Q: The target is an FHA domain-containing protein from Gammaproteobacteria: MPSKTSFKTYSVGRGSDVDIQISGQSVSRHHLELTATNDGRYYLIDANSSSGTQIQRGGNWESINQGFVTANDTLLLGKESIQIQQLLSKMKH

The starting nanobody, numbered sequentially along its chain, is: QVQLVESGGGLVQAGGSLRLSCAASGFTSPISIMAWYRQAPGKEREWVAAINVPLGLTKYADSVKGRFTISRDNAKNTVYLQMNSLKPEDTAVYYCYVRARGKYWGQGTQVTVSA

Predicted complex (target, then binder):
């Protein structure tokens, strides 16, 4: 059979055991999970973080529990701001 | 309190089928991955199949592709592994795995496939 859409899910947080580590005391040890699909979509889940996850929409910060995101979206993890593409550049294969 | 309860294991002849279930309860954080691993005597635990819960996407180890199907009941937080065309090499303890704000393992259920 031809390949189905595949995925890889990355943990993001301050902890040493996550796949993508972000510095900052306001960032939970396991803050969110980011799934990348081989067809170019990204899906974010806040992992019930202490400070929550926000995403910038139309110049405003909005809370996000889960949903699709794009590489150009900017997140706020506690007090730490980062673009999705910056997270992606920190991933290891 | 988080609990993972596997069921459905047992003894079956080669070529037969079994359906494993794993009921997940007590999770307060969103579940991102539900999966099955297995461990045969004297071998390391190996990944078998996974489902990304929000997207419903599945993937399988090469050794089980075409024979095993992972699926999920959204209403019950239960993951299944339908195992068809079973081989003696599939004999192992099968473990349910859930990833949320942590990594959680079930106690395991024995699957024994006789020649």
């Amino acid at each position: 059979m031809p390949s189905k859409t595949s995925f890889k899910t990355y943990s993001v947080g301050r902890g040493s055991d996550v796949d993508i580590q972000i510095s900052g005391q306001s960032v939970s040890r396991h803050h969110l999970e980011l799934t990348a699909t081989n067809d170019g979509r990204y899906y974010l889940i806040d992992a019930n973080s202490s400070s929550g996850t926000q995403i910038q929409r139309g110049g405003n910060w909005e809370s996000i529990n889960q949903g699709f995101v794009t590489a150009n979206d900017t997140l706020l993890l506690g007090k730490e701001s980062i673009q999705i593409q910056q997270l992606l550049s920190k991933m290891k294969h | 309190q988080v609990q993972l309860v596997e069921s459905g294991g047992g003894l079956v002849q080669a070529g037969g089928s079994l359906r494993l279930s794993c009921a997940a309860s007590g999770f307060t954080s969103p579940i991102s991955i539900m999966a099955w691993y297995r461990q045969a005597p004297g071998k390391e635990r190996e990944w078998v199949a996974a489902i990304n819960v929000p997207l419903g996407l599945t993937k399988y180890a090469d050794s089980v592709k075409g024979r095993f199907t992972i699926s999920r009941d959204n209403a019950k937080n239960t993951v299944y592994l339908q195992m068809n065309s079973l081989k003696p090499e599939d004999t192992a303890v099968y473990y349910c795995y859930v990833r949320a704000r942590g990594k959680y393992w079930g106690q395991g259920t024995q699957v024994t496939v006789s020649a």

A: All structures and outcomes here are computed predictions, untested by experiment.

Q: What does L57I/R99P do to the binder?

A: Predicted affinity decreases, so the starting design remains the reference. There, CDR2's Leu57 rests against the target's Thr5 and Phe7, and CDR3's Arg99 forms salt bridges with the target's Asp19 and Glu33. The variant cannot be placed reliably. Losing that charge pairing is a plausible cause, but the edits are not separated.

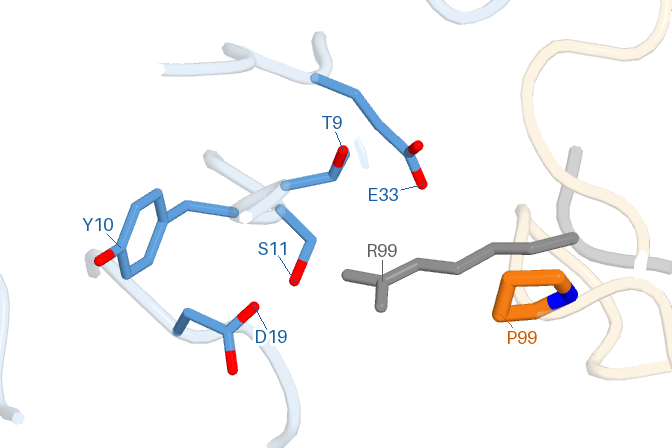
R99P near target Asp19 and Glu33, overlaid on the earlier pose, with the old side chain gray, the new orange and target residues blue. The close-ups each come from a single predicted structure, whose polar contacts are dashed; a bond that most other predictions lack is treated as absent in the text.

Q: What about L57D/T58S, both in CDR2?

A: Predicted affinity increases, making this the reference. Asp57 keeps the contact with target Phe7 but leaves Thr5, while position 58 stays peripheral. Framework Trp47 now meets the target's Ser3, Lys4 and Thr5, though binder Asn52 loses its hydrogen bonds to Thr9 and Thr35. This shift may help, but neither edit can be credited alone.

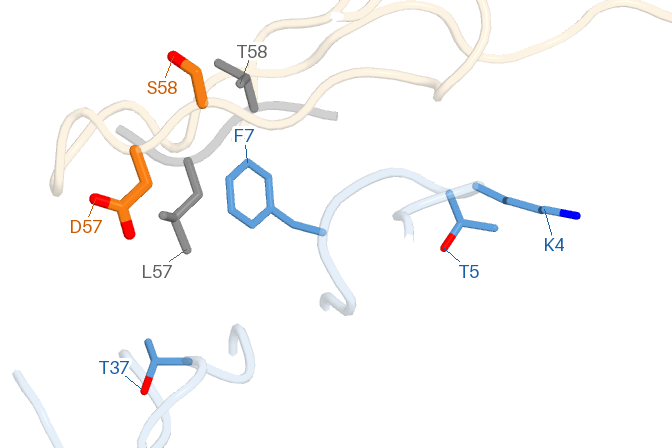
L57D/T58S beside target Lys4, Thr5, Phe7 and Thr37.

Q: How does P30H/R101K fare?

A: Predicted affinity decreases sharply, and the pose becomes uncertain. In the reference, CDR1's Pro30 lies against target Ile45, while CDR3's Arg101 touches target His30 and hydrogen-bonds to Asn48's backbone. Histidine gives up proline's rigidity, and lysine has fewer ways to donate hydrogen bonds. Either could matter.

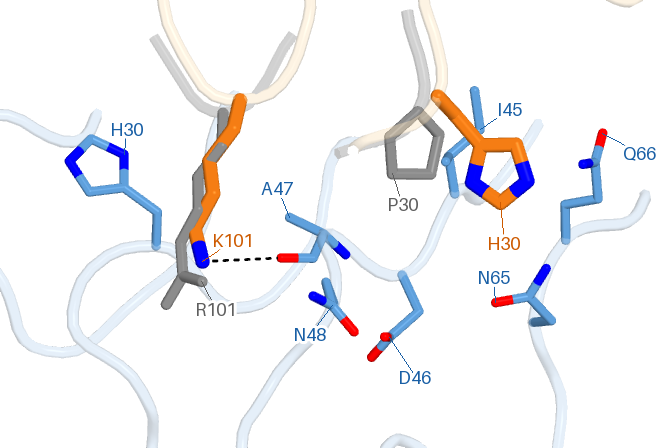
P30H/R101K near target His30, Ile45 and Asn48.

Q: And L55I, in CDR2?

A: This increases predicted affinity and is carried forward. Isoleucine retains leucine's contacts with the target's Tyr43 and Phe68 and adds Thr37, although binder Trp47 and Lys59 lose some contact with the target's N-terminal stretch. Branching closer to the backbone may fit this aromatic patch better.

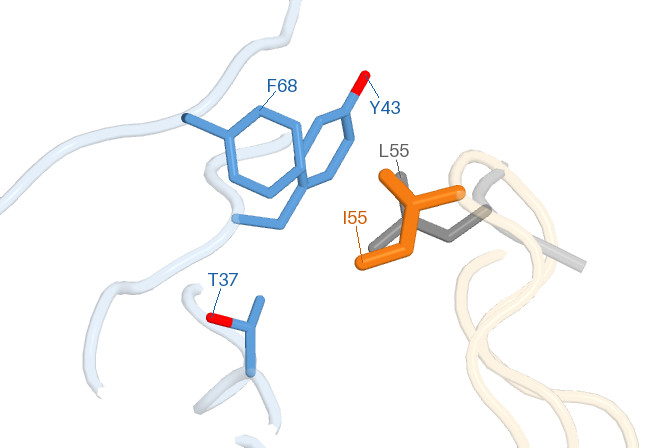
L55I with target Thr37, Tyr43 and Phe68.

Q: What happens with S29G, in CDR1?

A: There is a large decrease in predicted affinity. Ser29 only grazes target Asn48, and glycine makes no consistent contact. Neighboring binder Thr28 also loses its backbone hydrogen bond to Asn48, suggesting that glycine's flexibility unsettles the loop.

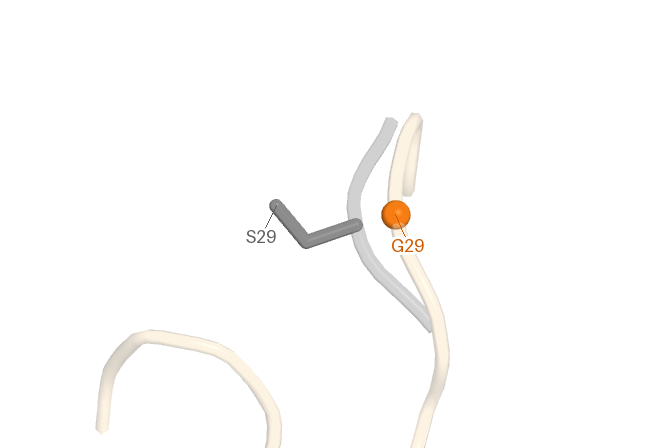
S29G, with the old binder overlaid on the new pose and no target residue close enough to draw.

Q: What comes of P54F/R101L?

A: Predicted affinity decreases. In CDR2, Phe54 adds target Ile45 to proline's contact with Tyr43, and Leu101 trades target His30 for Glu33, Ile45 and Ala47. Binder Asp57 gains a hydrogen bond to Asn38, but Thr28 and Ser32 lose theirs to Asn48 and Glu33, and Ile55 leaves Tyr43. The new hydrophobic contacts may come at the expense of established ones.

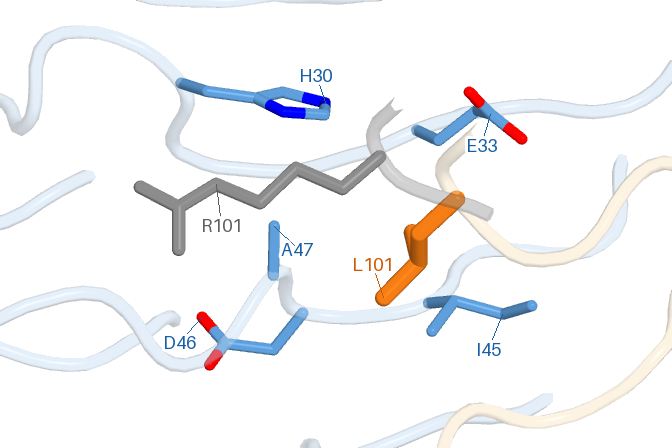
R101L among target His30, Glu33, Ile45 and Ala47.

Q: And I51L/P54D, in CDR2?

A: Predicted affinity decreases steeply, with no dependable binding arrangement. The reference's Ile51 only skims target Phe7, whereas Pro54 sits against Tyr43. A charged aspartate probably suits that hydrophobic surface poorly, though Leu51 could also disturb the loop.

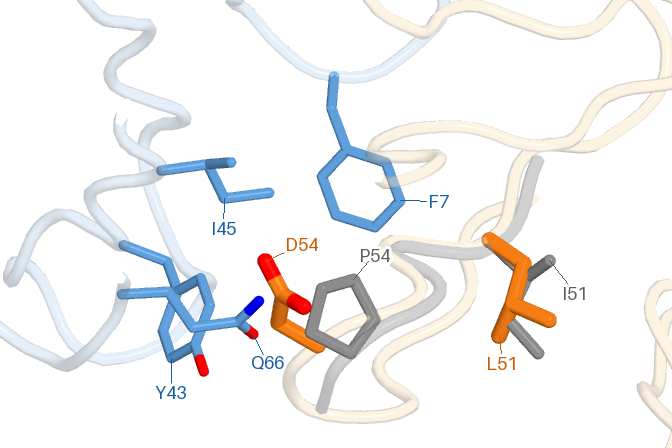
I51L/P54D overlaid on the earlier pose, near target Phe7, Tyr43 and Ile45.

Q: How about I55L/R99Y?

A: The decrease in predicted affinity is large, and the model cannot settle on a pose. Leucine reverses the earlier edit beside target Tyr43 and Phe68. Arg99 touches target Thr9 and pairs with Asp19 and Glu33, and neutral tyrosine cannot replace those salt bridges. Both edits may contribute.

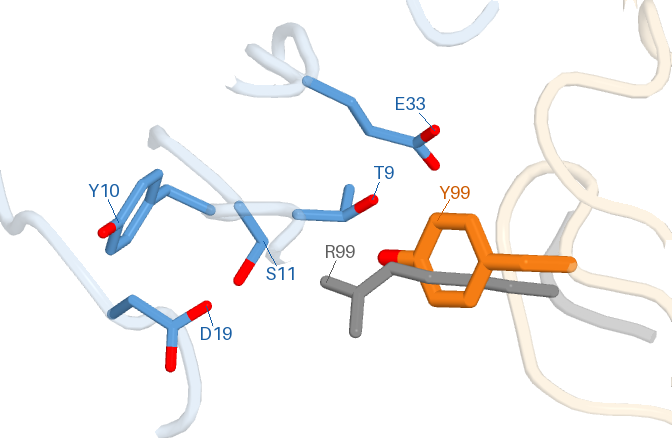
R99Y near target Thr9, Asp19 and Glu33.

Q: What does S58A/R101E do?

A: It greatly decreases predicted affinity and leaves the placement unreliable. Ser58 has only glancing contact with target Phe7 and Asn38, while Arg101 rests on His30. Reversing the charge near the target's acidic Glu33 could be repulsive, but alanine's share is unknown.

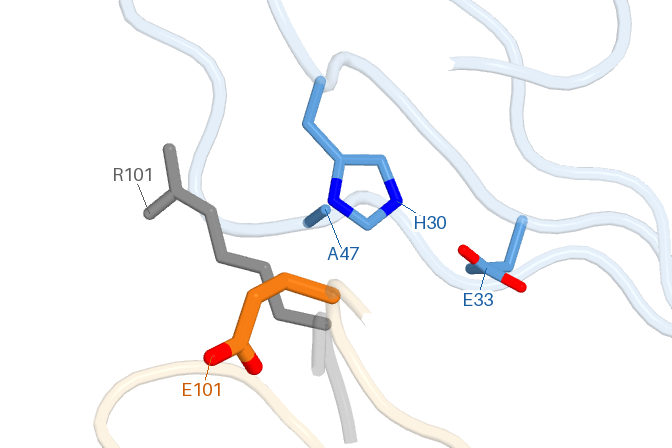
R101E near target His30, Glu33 and Ala47.

Q: And D57E/S58T?

A: Predicted affinity increases, and this variant becomes the reference. Where Asp57 touches only target Phe7, Glu57 also reaches Thr37 and Asn38, hydrogen-bonding to both the side chain and backbone of Asn38. Binder Lys59 regains a hydrogen bond to Thr5's backbone. The restored Thr58 remains peripheral, so glutamate's extra reach is the likelier explanation, though it is not isolated here.

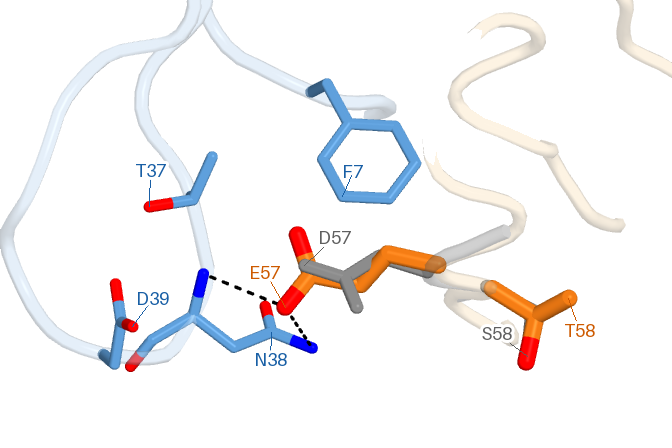
D57E/S58T beside target Phe7, Thr37 and Asn38.

Q: What does I55L do alone?

A: Predicted affinity decreases. In this reference isoleucine touches the target's Tyr43 and Phe68, as leucine does in the variant, but nearby binder Glu57 loses contact with Thr37. The branching at position 55 may therefore help position the surrounding loop.

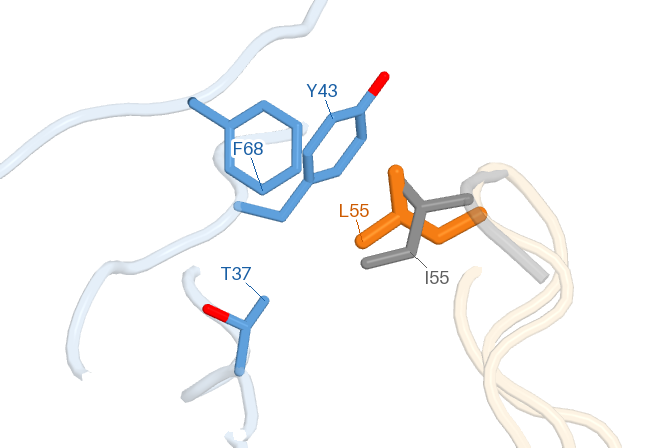
I55L near target Thr37, Tyr43 and Phe68.

Q: And the combination I55L/R101G?

A: Here too predicted affinity decreases. Leu55 holds the same aromatic partners, while Gly101 replaces arginine's contact with target His30 with a backbone hydrogen bond. Binder Ser29 and Pro30 gain contact with Ala47, but Glu57 loses Thr37 and its bond to Asn38's side chain. Since I55L is unfavorable alone, glycine's effect is unclear.

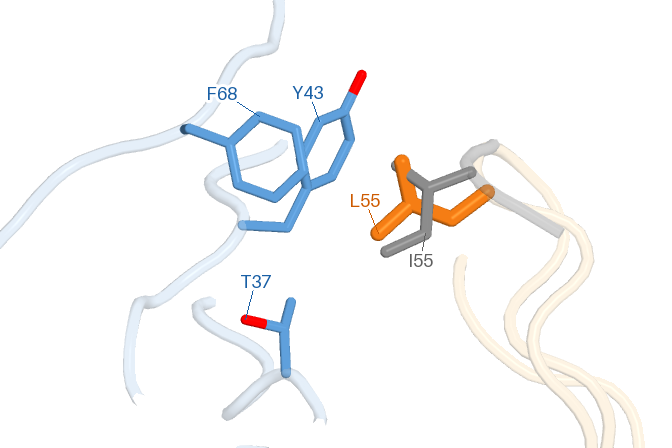
I55L shown with target Thr37, Tyr43 and Phe68.

Q: How does P54L/R101K compare?

A: Its predicted affinity decreases. Leu54 keeps target Tyr43 and adds Ile45, and Lys101 touches His30 as arginine does, but binder Lys59 loses its bond to Thr5's backbone. As with phenylalanine, extra bulk at position 54 brings no overall gain. Proline may help shape CDR2, although each replacement comes with another edit.

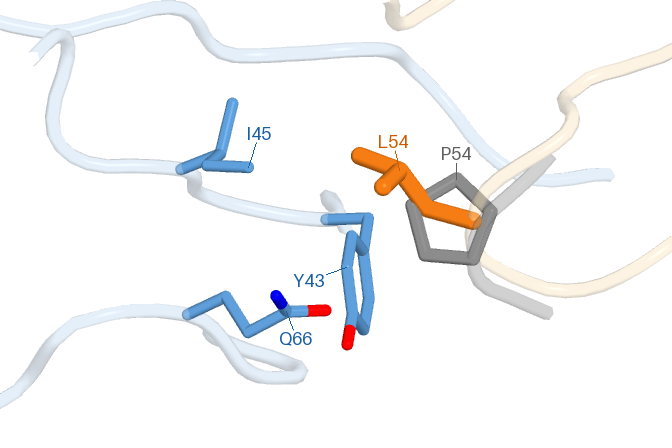
P54L beside target Tyr43, Ile45 and Gln66.

Q: What about E57L?

A: Predicted affinity decreases substantially. Leucine touches the target's Ser6, Phe7 and Thr37 but cannot reproduce glutamate's hydrogen bonds to Asn38. Binder Trp47 also loses Lys4, Thr5 and Ser6, while Ile33, Asn52 and Arg101 recover contacts seen in the starting design. This single edit suggests that Glu57 anchors a more favorable arrangement.

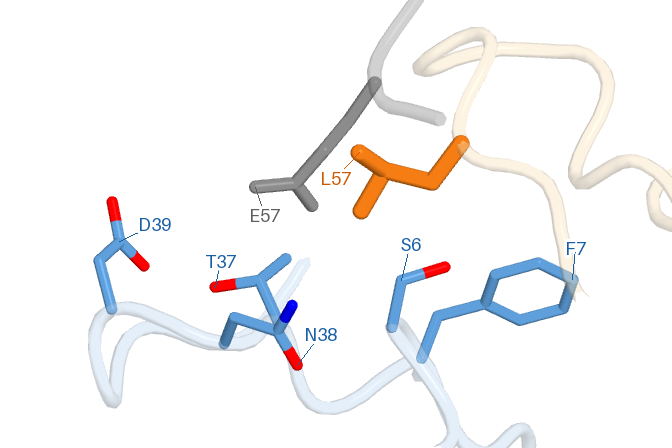
E57L near target Ser6, Phe7, Thr37 and Asn38.

Q: What follows from I33Y, in CDR1?

A: A large decrease in predicted affinity. Ile33 lies against target Phe7, whereas tyrosine meets Thr9 instead, and binder Lys59 loses its bond to Thr5's backbone. The ring may be too bulky for the space beside Phe7.

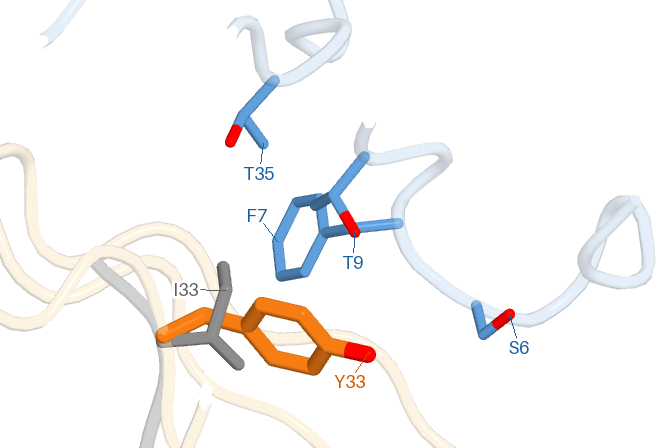
I33Y among target Ser6, Phe7, Thr9 and Thr35.

Q: And I31M, also in CDR1?

A: Predicted affinity is essentially unchanged, and the reference stays. Isoleucine and methionine both merely brush target Ile45, which probably explains the tolerance.

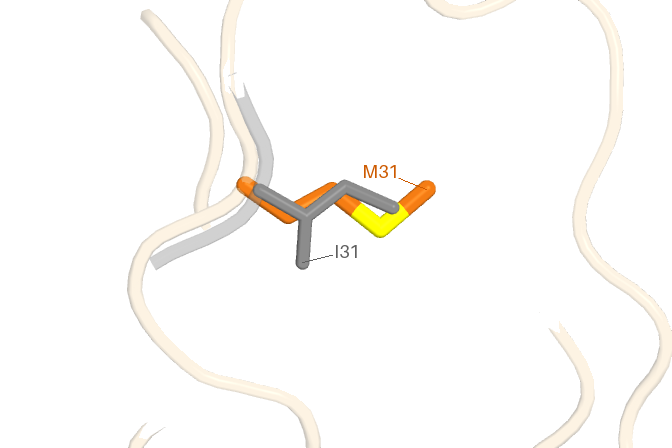
I31M, with no target residue close enough to draw.

Q: Which design is best overall?

A: The reference reached with D57E/S58T, which differs from the start by L55I/L57E. Its predicted affinity increases greatly over the starting design's, and its interface is modelled with confidence. Its sequence is: QVQLVESGGGLVQAGGSLRLSCAASGFTSPISIMAWYRQAPGKEREWVAAINVPIGETKYADSVKGRFTISRDNAKNTVYLQMNSLKPEDTAVYYCYVRARGKYWGQGTQVTVSA

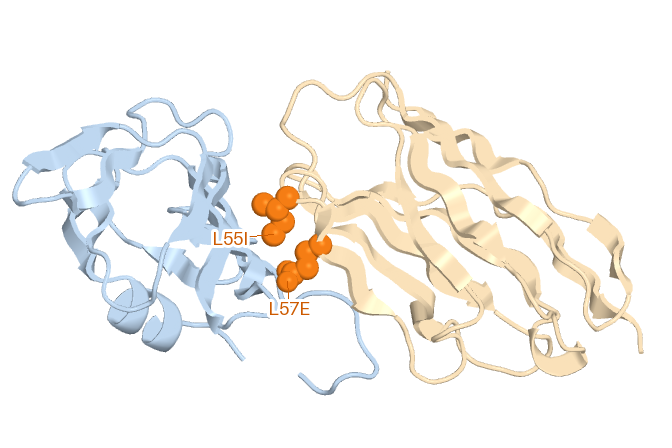
The final complex, with the target pale blue, the binder pale orange and side chains that differ from the start as orange spheres.

Q: What does this target want from a binder?

A: The predictions favor a close fit around target Phe7, supplied by binder Ile33, Ala50, Asn52, Glu57 and Lys59. The best-supported choices are isoleucine at position 55, against the target's Tyr43 and Phe68, and glutamate at 57, long and polar enough to hydrogen-bond to Asn38. Binder Trp47 and Lys59 hold the target's N-terminal stretch.

They also favor keeping positively charged Arg99 opposite target Asp19 and Glu33, Arg101 against His30, and compact prolines at 30 and 54 against Ile45 and Tyr43, though this evidence comes only from paired edits. Binder Ser32 and Thr28 add hydrogen bonds to Glu33 and Asn48, and position 31 tolerates methionine.

The predictions argue against glycine at binder position 29, a bulky tyrosine at 33, leucine at 55 or 57 and, less certainly, negative charge at 54 or 101.